Scientist: The target is the prophage CP4-57 regulatory protein from Haemophilus: MPDKTTTPSNDTEQAPRFLRRKSTAERLGVSLTTLDDWRNPKAKRYRPDFPKAIKVANGATCFLESEINAYVLKLANECRVS

The starting antibody Fv, with VH and VL each numbered sequentially, is: VH: QVQLQESGPGLVKPSETLSLTCTVSGFSDDFSLDHWVRQAPGKGLEWLGVIVGTTLTAYNTPFTSRLTISVDTSKNQFSLKLSSVTAADTAVYYCARNQLGEDEHWGQGTLVTVSS VL: EIVLTQSPDFQSVTPKEKVTITCRASQSVGNYLHWYQQKPDQSPKLLIKHASTLVSGIPSRFSGSGSGTDFTLTINSLEAEDAATYYCQQSTTLPDTFGQGTKLEIK

Backbone model:
């Protein structure tokens, strides 16, 4: 059975949203180069805790919006402690 | 080398919206926290708010209903809008940036006078 | 909100003397307490970060100490160029807050 449950407007949960690389970099306020460096184990700026990419049906690389939003908070804390 | 510069109208009428832009340059391409701080003439520093990345904001309590901070990464700018201003909003406005692995940098400040 | 209270509000000081400025937080800020100098018509300039770390390019006569709720900025041999207003700032909890300032004048 397909799940077509409608979430009431006052609930806190939303359907998962995906961000492509460009939207992810824009959310973080960085270039695609910086985003790609954060994901690359051989790059000086590699961030091993950066959210894992997800391949969607057309082969595009995406990220869960909720994971990117949580990571923004992690980076904000890092700026404040450095 | 690194530079922040505030720009915008120096005079704003009461009840209107104060709008400022901070143009940044010379920073490396990395994650930043972008802040606004103000100082009324002869008074102390007052933190207004921060934008984290491009979407997450936090505002000081007195400003939560009137303040909007936003980013335009294509122009290397972040902005402040403060609605419904009064004479009490007359101040020098500073922008500042904290970037990963860097010391904090400040703009030179711009005076905004709220007057009829 | 964390309130920072500086003491004194104002101090007139003779050159070469030692100056002590205190900052007390309403709750613990760990070591996320920073000191700024502001000269007339200038933006604030960071002197000390994380309670005691001297920022590059700042003269060694400046030092900071303390942790938790009680912090001190010390100028060990005051120079005429040190006349300014000094602010503490905490970055432990949003909103960031500043002390009310300490104005330092030269006799």
């Amino acid at each position: 059975m397909p799940d077509k449950t409608t979430t009431p407007s006052n609930d806190t949960e939303q359907a998962p949203r995906f961000l492509r690389r460009k939207s992810t970099a824009e959310r973080l306020g960085v270039s695609l180069t910086t985003l790609d460096d954060w994901r690359n184990p051989k790059a000086k700026r590699y961030r091993p805790d950066f959210p894992k990419a997800i391949k969607v049906a057309n082969g595009a690389t995406c990220f869960l919006e909720s994971e990117i939003n949580a990571y923004v908070l992690k980076l904000a804390n890092e700026c404040r402690v450095s | 080398q690194v530079q922040l510069q505030e720009s915008g109208p120096g005079l704003v009428k009461p009840s209107e919206t104060l709008s400022l832009t901070c143009t940044v340059s010379g920073f490396s391409d990395d994650f930043s926290l972008d802040h606004w701080v103000r100082q009324a003439p002869g008074k102390g520093l007052e933190w207004l708010g921060v934008i984290v990345g491009t979407t997450l904001t936090a505002y000081n309590t007195p400003f939560t209903s009137r303040l909007t901070i936003s980013v335009d990464t294509s122009k290397n700018q972040f902005s402040l809008k403060l609605s419904s201003v009064t004479a009490a909003d007359t101040a020098v406005y500073y922008c500042a940036r904290n970037q990963l692995g860097e010391d904090e940098h400040w703009g030179q400040g711009t005076l905004v006078t709220v007057s009829s | 909100e964390i309130v920072l209270t500086q003491s004194p509000d104002f101090q007139s000081v003779t050159p070469k003397e030692k100056v002590t400025i205190t900052c007390r937080a309403s709750q613990s800020v760990g070591n996320y307490l920073h000191w700024y100098q502001q000269k007339p018509d200038q933006s604030p300039k960071l002197l000390i970060k994380h309670a005691s770390t001297l920022v590059s390019g700042i003269p060694s006569r400046f030092s900071g100490s303390g942790s938790g709720t009680d912090f001190t900025l010390t100028i060990n041999s005051l120079e005429a160029e040190d006349a300014a207003t000094y602010y503490c700032q905490q970055s432990t909890t949003l909103p960031d807050t500043f002390g009310q300032g300490t104005k330092l004048e030269i006799k």

Colleague: All the structures and outcomes here are computed predictions, and none has been confirmed by experiment.

Scientist: The first round changes VH Gly53 to Tyr, in CDR-H2. What happens?

Colleague: The glycine only grazes target Arg27 and Leu28. With tyrosine the design ranks far worse than the start, so glycine stays. The ring rests on target Gly29 and VH Asp29 gains a salt bridge to target Arg45, but hydrogen bonds to target Glu26, Ser31 and Arg45 are lost. The added bulk probably pushes the neighbouring loops out of position.

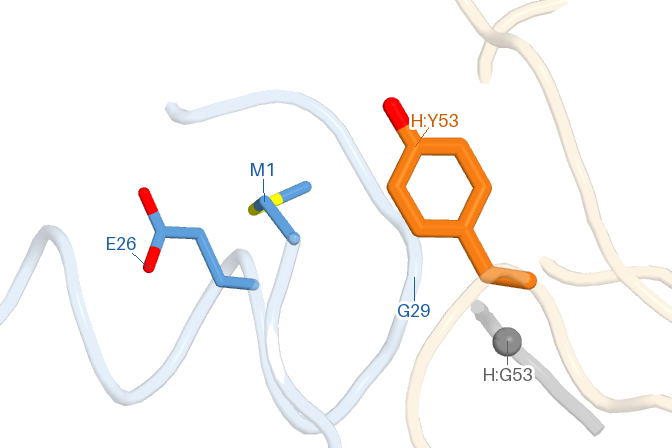
VH Gly53 to Tyr near target Glu26 and Gly29, with the old residue gray, the new one orange and the target blue. Only one of the repeated predictions is pictured each time, with dashes for its possible hydrogen bonds; only those that persist from model to model count as bonds in the text.

Scientist: What about VH Val52 to Leu, next door?

Colleague: Valine lies against Val72 and Ala76 on a target helix. Leucine ranks better and is carried forward. It touches just Ala76, and VH Phe31 loses contact with target Trp38, so the contacts don't explain the gain.

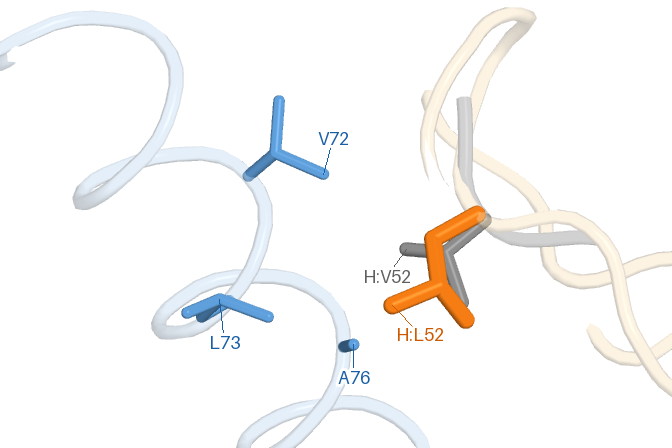
VH Val52 to Leu, with target Val72, Leu73 and Ala76.

Scientist: And VH Asp30 to Ile, in CDR-H1?

Colleague: The aspartate brushes target Gly29, Val30 and Trp38. This ranks worse than the best design so far and is dropped. Isoleucine still skims Gly29 and Val30, but the backbone of VH Asp29 loses its hydrogen bonds to target Thr34 and Arg45. VH Asp30 may help shape the loop for its neighbour.

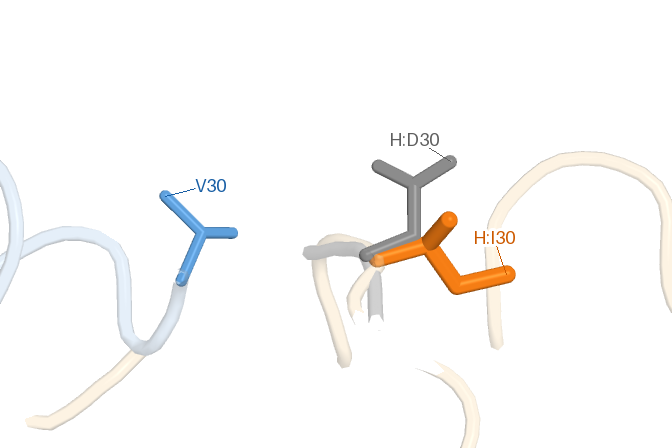
VH Asp30 to Ile, beside target Val30.

Scientist: How does VH Leu33 to Trp fare?

Colleague: Leucine sits on target Ala76 and Cys79. Tryptophan ranks far worse, so leucine remains. The ring keeps those contacts, reaches target Arg80 and hydrogen-bonds to the Ala76 backbone. However, VH Phe31 comes off Cys79 and VL Leu94 off Arg80, suggesting that it crowds its neighbours.

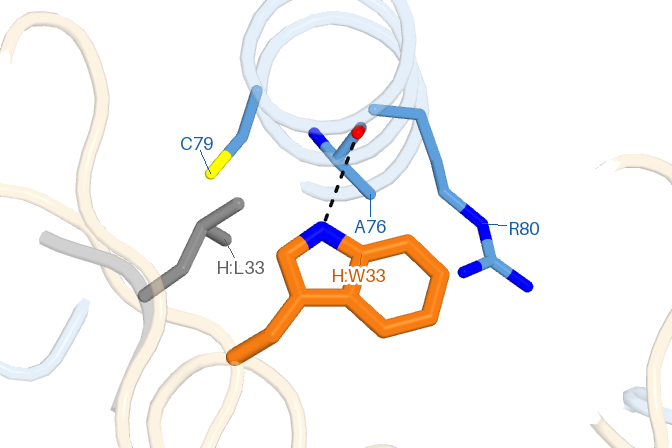
VH Leu33 to Trp, with target Ala76, Cys79 and Arg80.

Scientist: What does VH Leu100 to Ile do in CDR-H3?

Colleague: That leucine rests against target Glu78 and Cys79. The change ranks better and joins VH Leu52 in the best design so far. Isoleucine touches the same residues. Branching closer to the backbone might improve the fit, though the contacts give no clear reason.

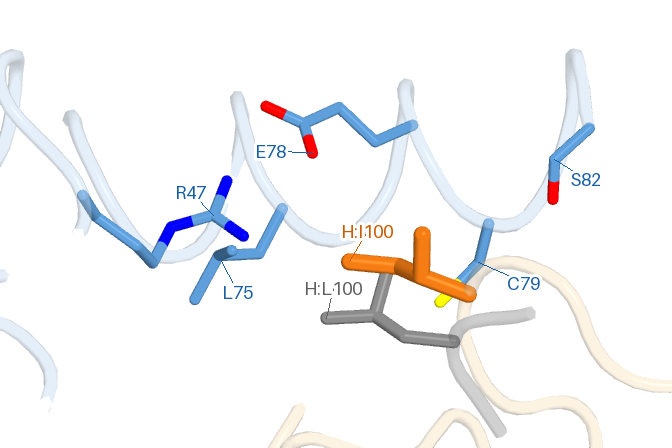
VH Leu100 to Ile, with target Leu75, Glu78 and Cys79.

Scientist: And VH Leu33 to Phe?

Colleague: In the current design, leucine contacts target Ala76, Cys79 and Arg80. Phenylalanine ranks worse and isn't kept. It has the same partners, while VH Phe31 regains target Trp38 and VH Leu56 reaches target Asn69, but VH Ile100 loses target Glu78. Both aromatics tried here seem too bulky, and the larger costs more.

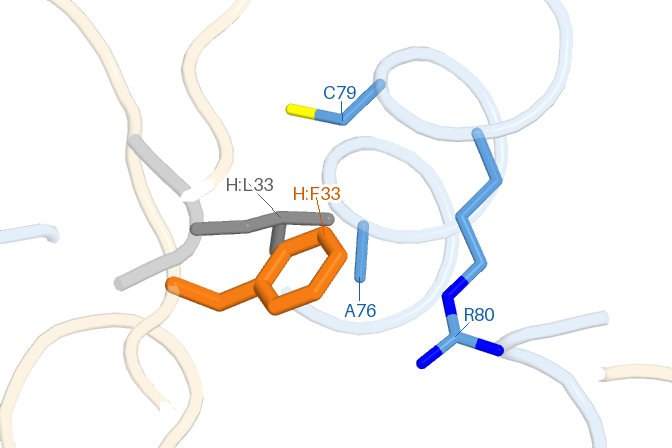
VH Leu33 to Phe, with target Ala76, Cys79 and Arg80.

Scientist: What comes of VH Asp29 to Ala?

Colleague: The aspartate lies against target Ser31 and hydrogen-bonds to its side chain and backbone, and to target Thr34. Its own backbone bonds to target Thr34 and Arg45. Alanine ranks far worse, so aspartate stays. Only the backbone bond to Thr34 survives. A methyl group cannot accept hydrogen bonds from hydroxyls as a carboxylate does, so a polar anchor is probably lost.

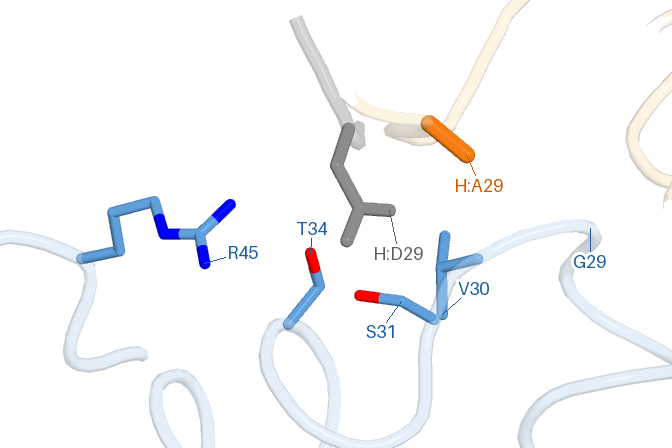
VH Asp29 to Ala, with target Ser31, Thr34 and Arg45.

Scientist: How about VL Ser91 to Tyr, in CDR-L3?

Colleague: Serine hydrogen-bonds through its backbone to target Arg80. The design ranks about the same, and tyrosine isn't adopted. It retains that bond and leans on Arg80. Elsewhere, VH Thr54 settles against target Arg27, and VL His50 trades a bond to the target backbone at Arg80 for one at Ser82. These shifts apparently bring no net benefit.

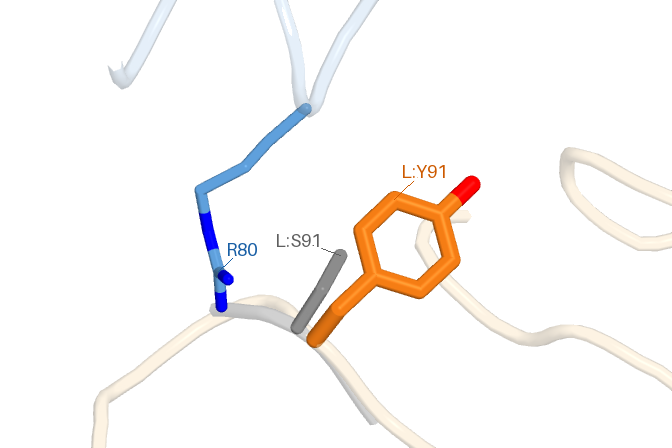
VL Ser91 to Tyr, beside target Arg80.

Scientist: And VL Ser91 to Ile?

Colleague: Again the starting point is serine's backbone bond to target Arg80. Isoleucine ranks better and enters the best design so far. It keeps the bond and lies against Arg80, although VH Leu33 loses that residue and VL His50 loses a hydrogen bond to target Val81. Tyrosine also touches Arg80, so contact alone isn't the explanation. A compact, branched side chain may fit the arginine's hydrocarbon stretch more comfortably.

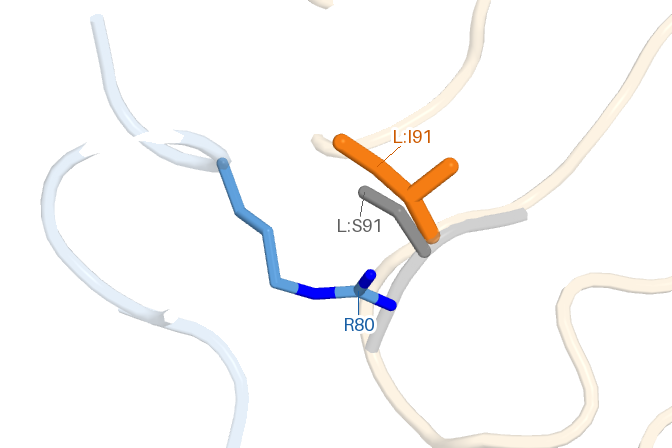
VL Ser91 to Ile, beside target Arg80.

Scientist: What happens with VH Leu56 to Phe?

Colleague: Leucine covers target Val72 and Leu73. The ranking is essentially unchanged, so leucine stays. Phenylalanine keeps both contacts and extends to target Asn69. Leucine probably already supplies what this hydrophobic patch needs.

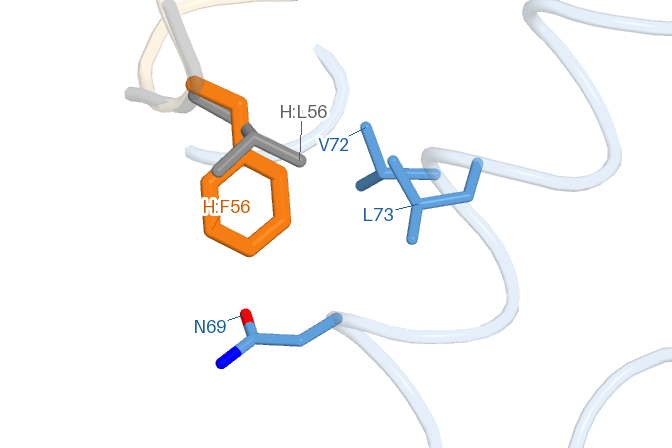
VH Leu56 to Phe, with target Asn69, Val72 and Leu73.

Scientist: And VL Tyr32 to Phe, in CDR-L1?

Colleague: Tyrosine rests on target Val81. This ranks about level with the best design so far, which keeps tyrosine. Phenylalanine makes the same contact, suggesting that the hydroxyl contributes little.

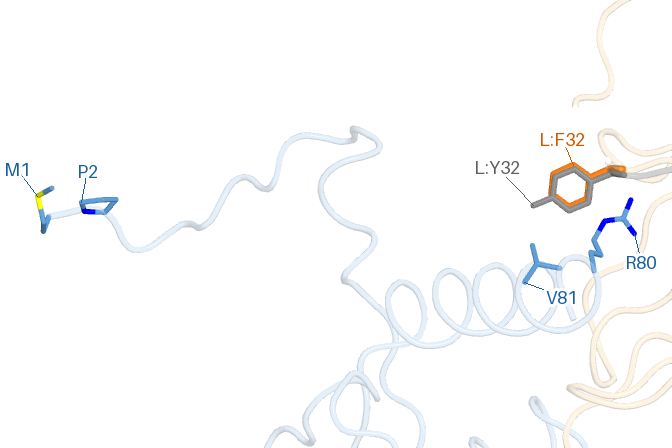
VL Tyr32 to Phe, with target Arg80 and Val81.

Scientist: This round changes VH Phe31 to Arg. How does it go?

Colleague: The ring nestles among target Val72, Leu75, Ala76 and Cys79. Arginine ranks far worse and is discarded. The complex can't be placed reliably, so its contacts are unknown. The likely problem is putting a charge on a hydrophobic helix face while removing the ring that covers it.

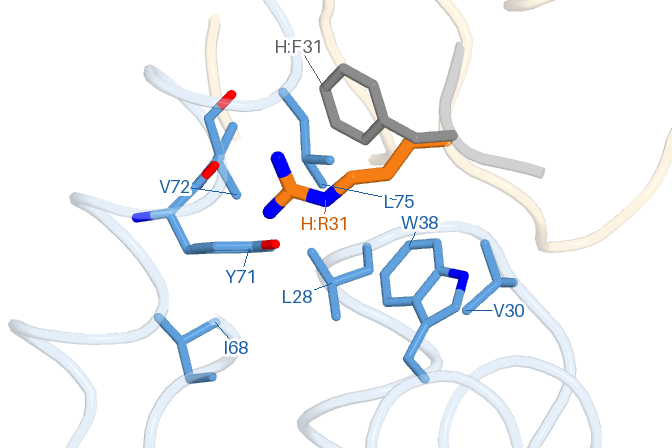
VH Phe31 to Arg, overlaid on the earlier pose, with target Trp38, Tyr71, Val72 and Leu75.

Scientist: What about VH Asn98 to Ser?

Colleague: Asparagine makes only glancing contact with target Cys79 and Arg80. The two designs rank about equally, and asparagine is retained. Serine just brushes Cys79, which fits a minor role for either side chain.

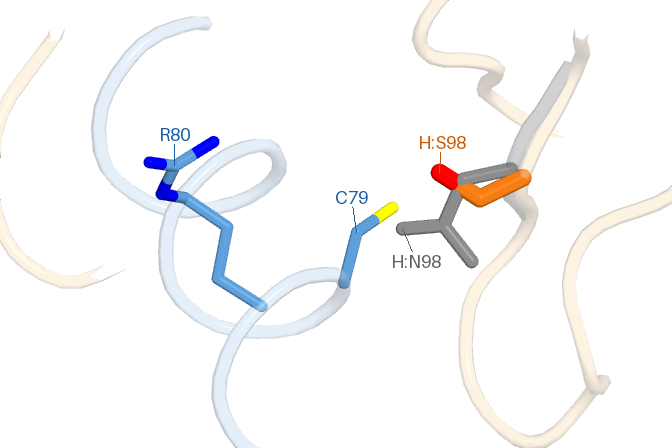
VH Asn98 to Ser, with target Cys79 and Arg80.

Scientist: And VL Leu94 to Glu?

Colleague: Here leucine only grazes target Arg80. Glutamate ranks worse, so leucine stays. The new carboxylate forms a salt bridge with Arg80, but VL Asp96 loses its own. The acids probably compete for the arginine, so the design carries extra charge and merely swaps one pairing for another.

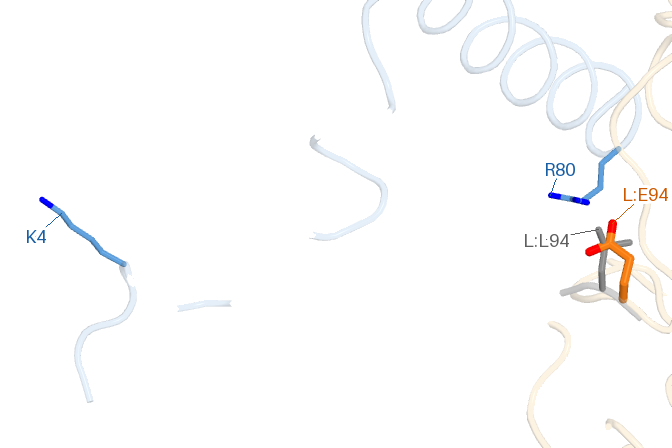
VL Leu94 to Glu, with target Lys4 and Arg80.

Scientist: How does VH Ile100 to Asp turn out?

Colleague: Isoleucine lies against target Glu78 and Cys79. With aspartate the design ranks far worse, and isoleucine is kept. The predicted arrangement is too uncertain to read contacts from. Plausibly, aspartate gives up the nonpolar contact that leucine and isoleucine provide and is repelled by Glu78.

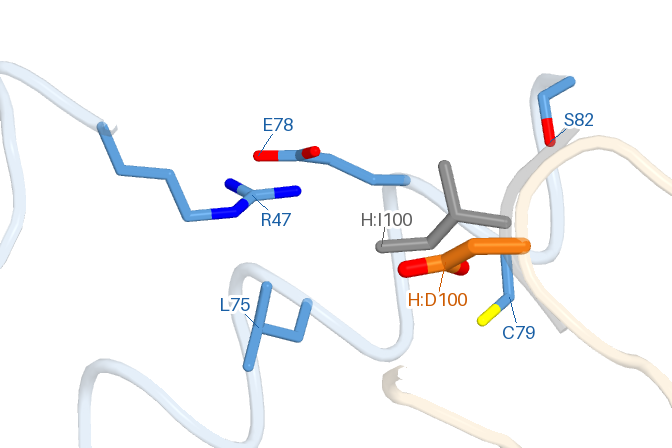
VH Ile100 to Asp, overlaid on the earlier pose, with target Leu75, Glu78 and Cys79.

Scientist: And VH Thr54 to Ile?

Colleague: Threonine's hydroxyl hydrogen-bonds to the backbone of target Glu26 and Arg27. The residue also touches Arg27 and bonds with it backbone to backbone. Isoleucine ranks far worse and is dropped. It touches both residues and keeps the backbone pairing, but has no hydroxyl. Nonpolar contact apparently can't replace those side-chain hydrogen bonds.

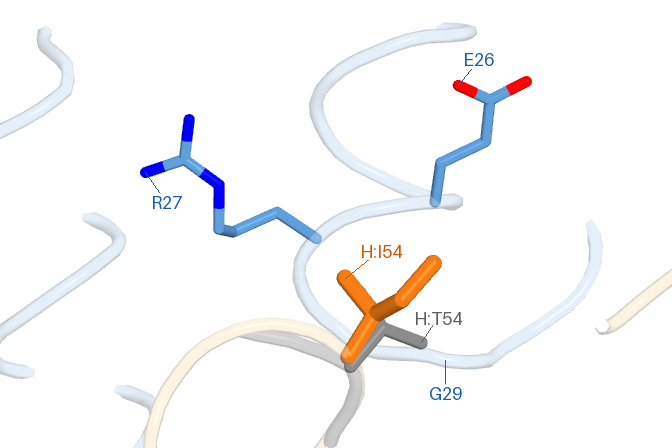
VH Thr54 to Ile, with target Glu26, Arg27 and Gly29.

Scientist: Which design comes out best overall?

Colleague: The one combining VH Val52 to Leu, VH Leu100 to Ile and VL Ser91 to Ile. It ranks far better than the start, and its interface is predicted with confidence.

Its sequence is: VH: QVQLQESGPGLVKPSETLSLTCTVSGFSDDFSLDHWVRQAPGKGLEWLGVILGTTLTAYNTPFTSRLTISVDTSKNQFSLKLSSVTAADTAVYYCARNQIGEDEHWGQGTLVTVSS VL: EIVLTQSPDFQSVTPKEKVTITCRASQSVGNYLHWYQQKPDQSPKLLIKHASTLVSGIPSRFSGSGSGTDFTLTINSLEAEDAATYYCQQITTLPDTFGQGTKLEIK

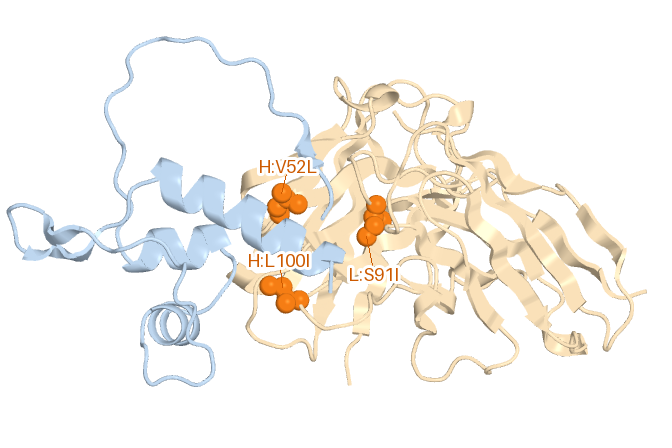
The final complex, with the target pale blue, the binder pale orange and the changed side chains as orange spheres.

Scientist: So what does this target want from a binder?

Colleague: The predictions favor hydrophobic cover for the target helix from Val72 to Val81. That means the ring of VH Phe31, with leucine at VH 33 and 52 and isoleucine at VH 100. VH 56 accepts leucine or phenylalanine, and VL 32 accepts tyrosine or phenylalanine.

They also favor specific polar partners: the carboxylate of VH Asp29 for target Ser31 and Thr34, and the hydroxyl of VH Thr54 for the target backbone at Glu26 and Arg27. Target Arg80 is best served by VL Ile91 alongside it and a salt bridge from VL Asp96.

They argue against a bulky ring at VH 33 or 53, isoleucine in place of VH Asp30, a competing acid at VL 94, and a charged replacement such as arginine at VH 31 or aspartate at VH 100. Here, modest aliphatic side chains tend to do more for predicted binding than larger ones that reach further.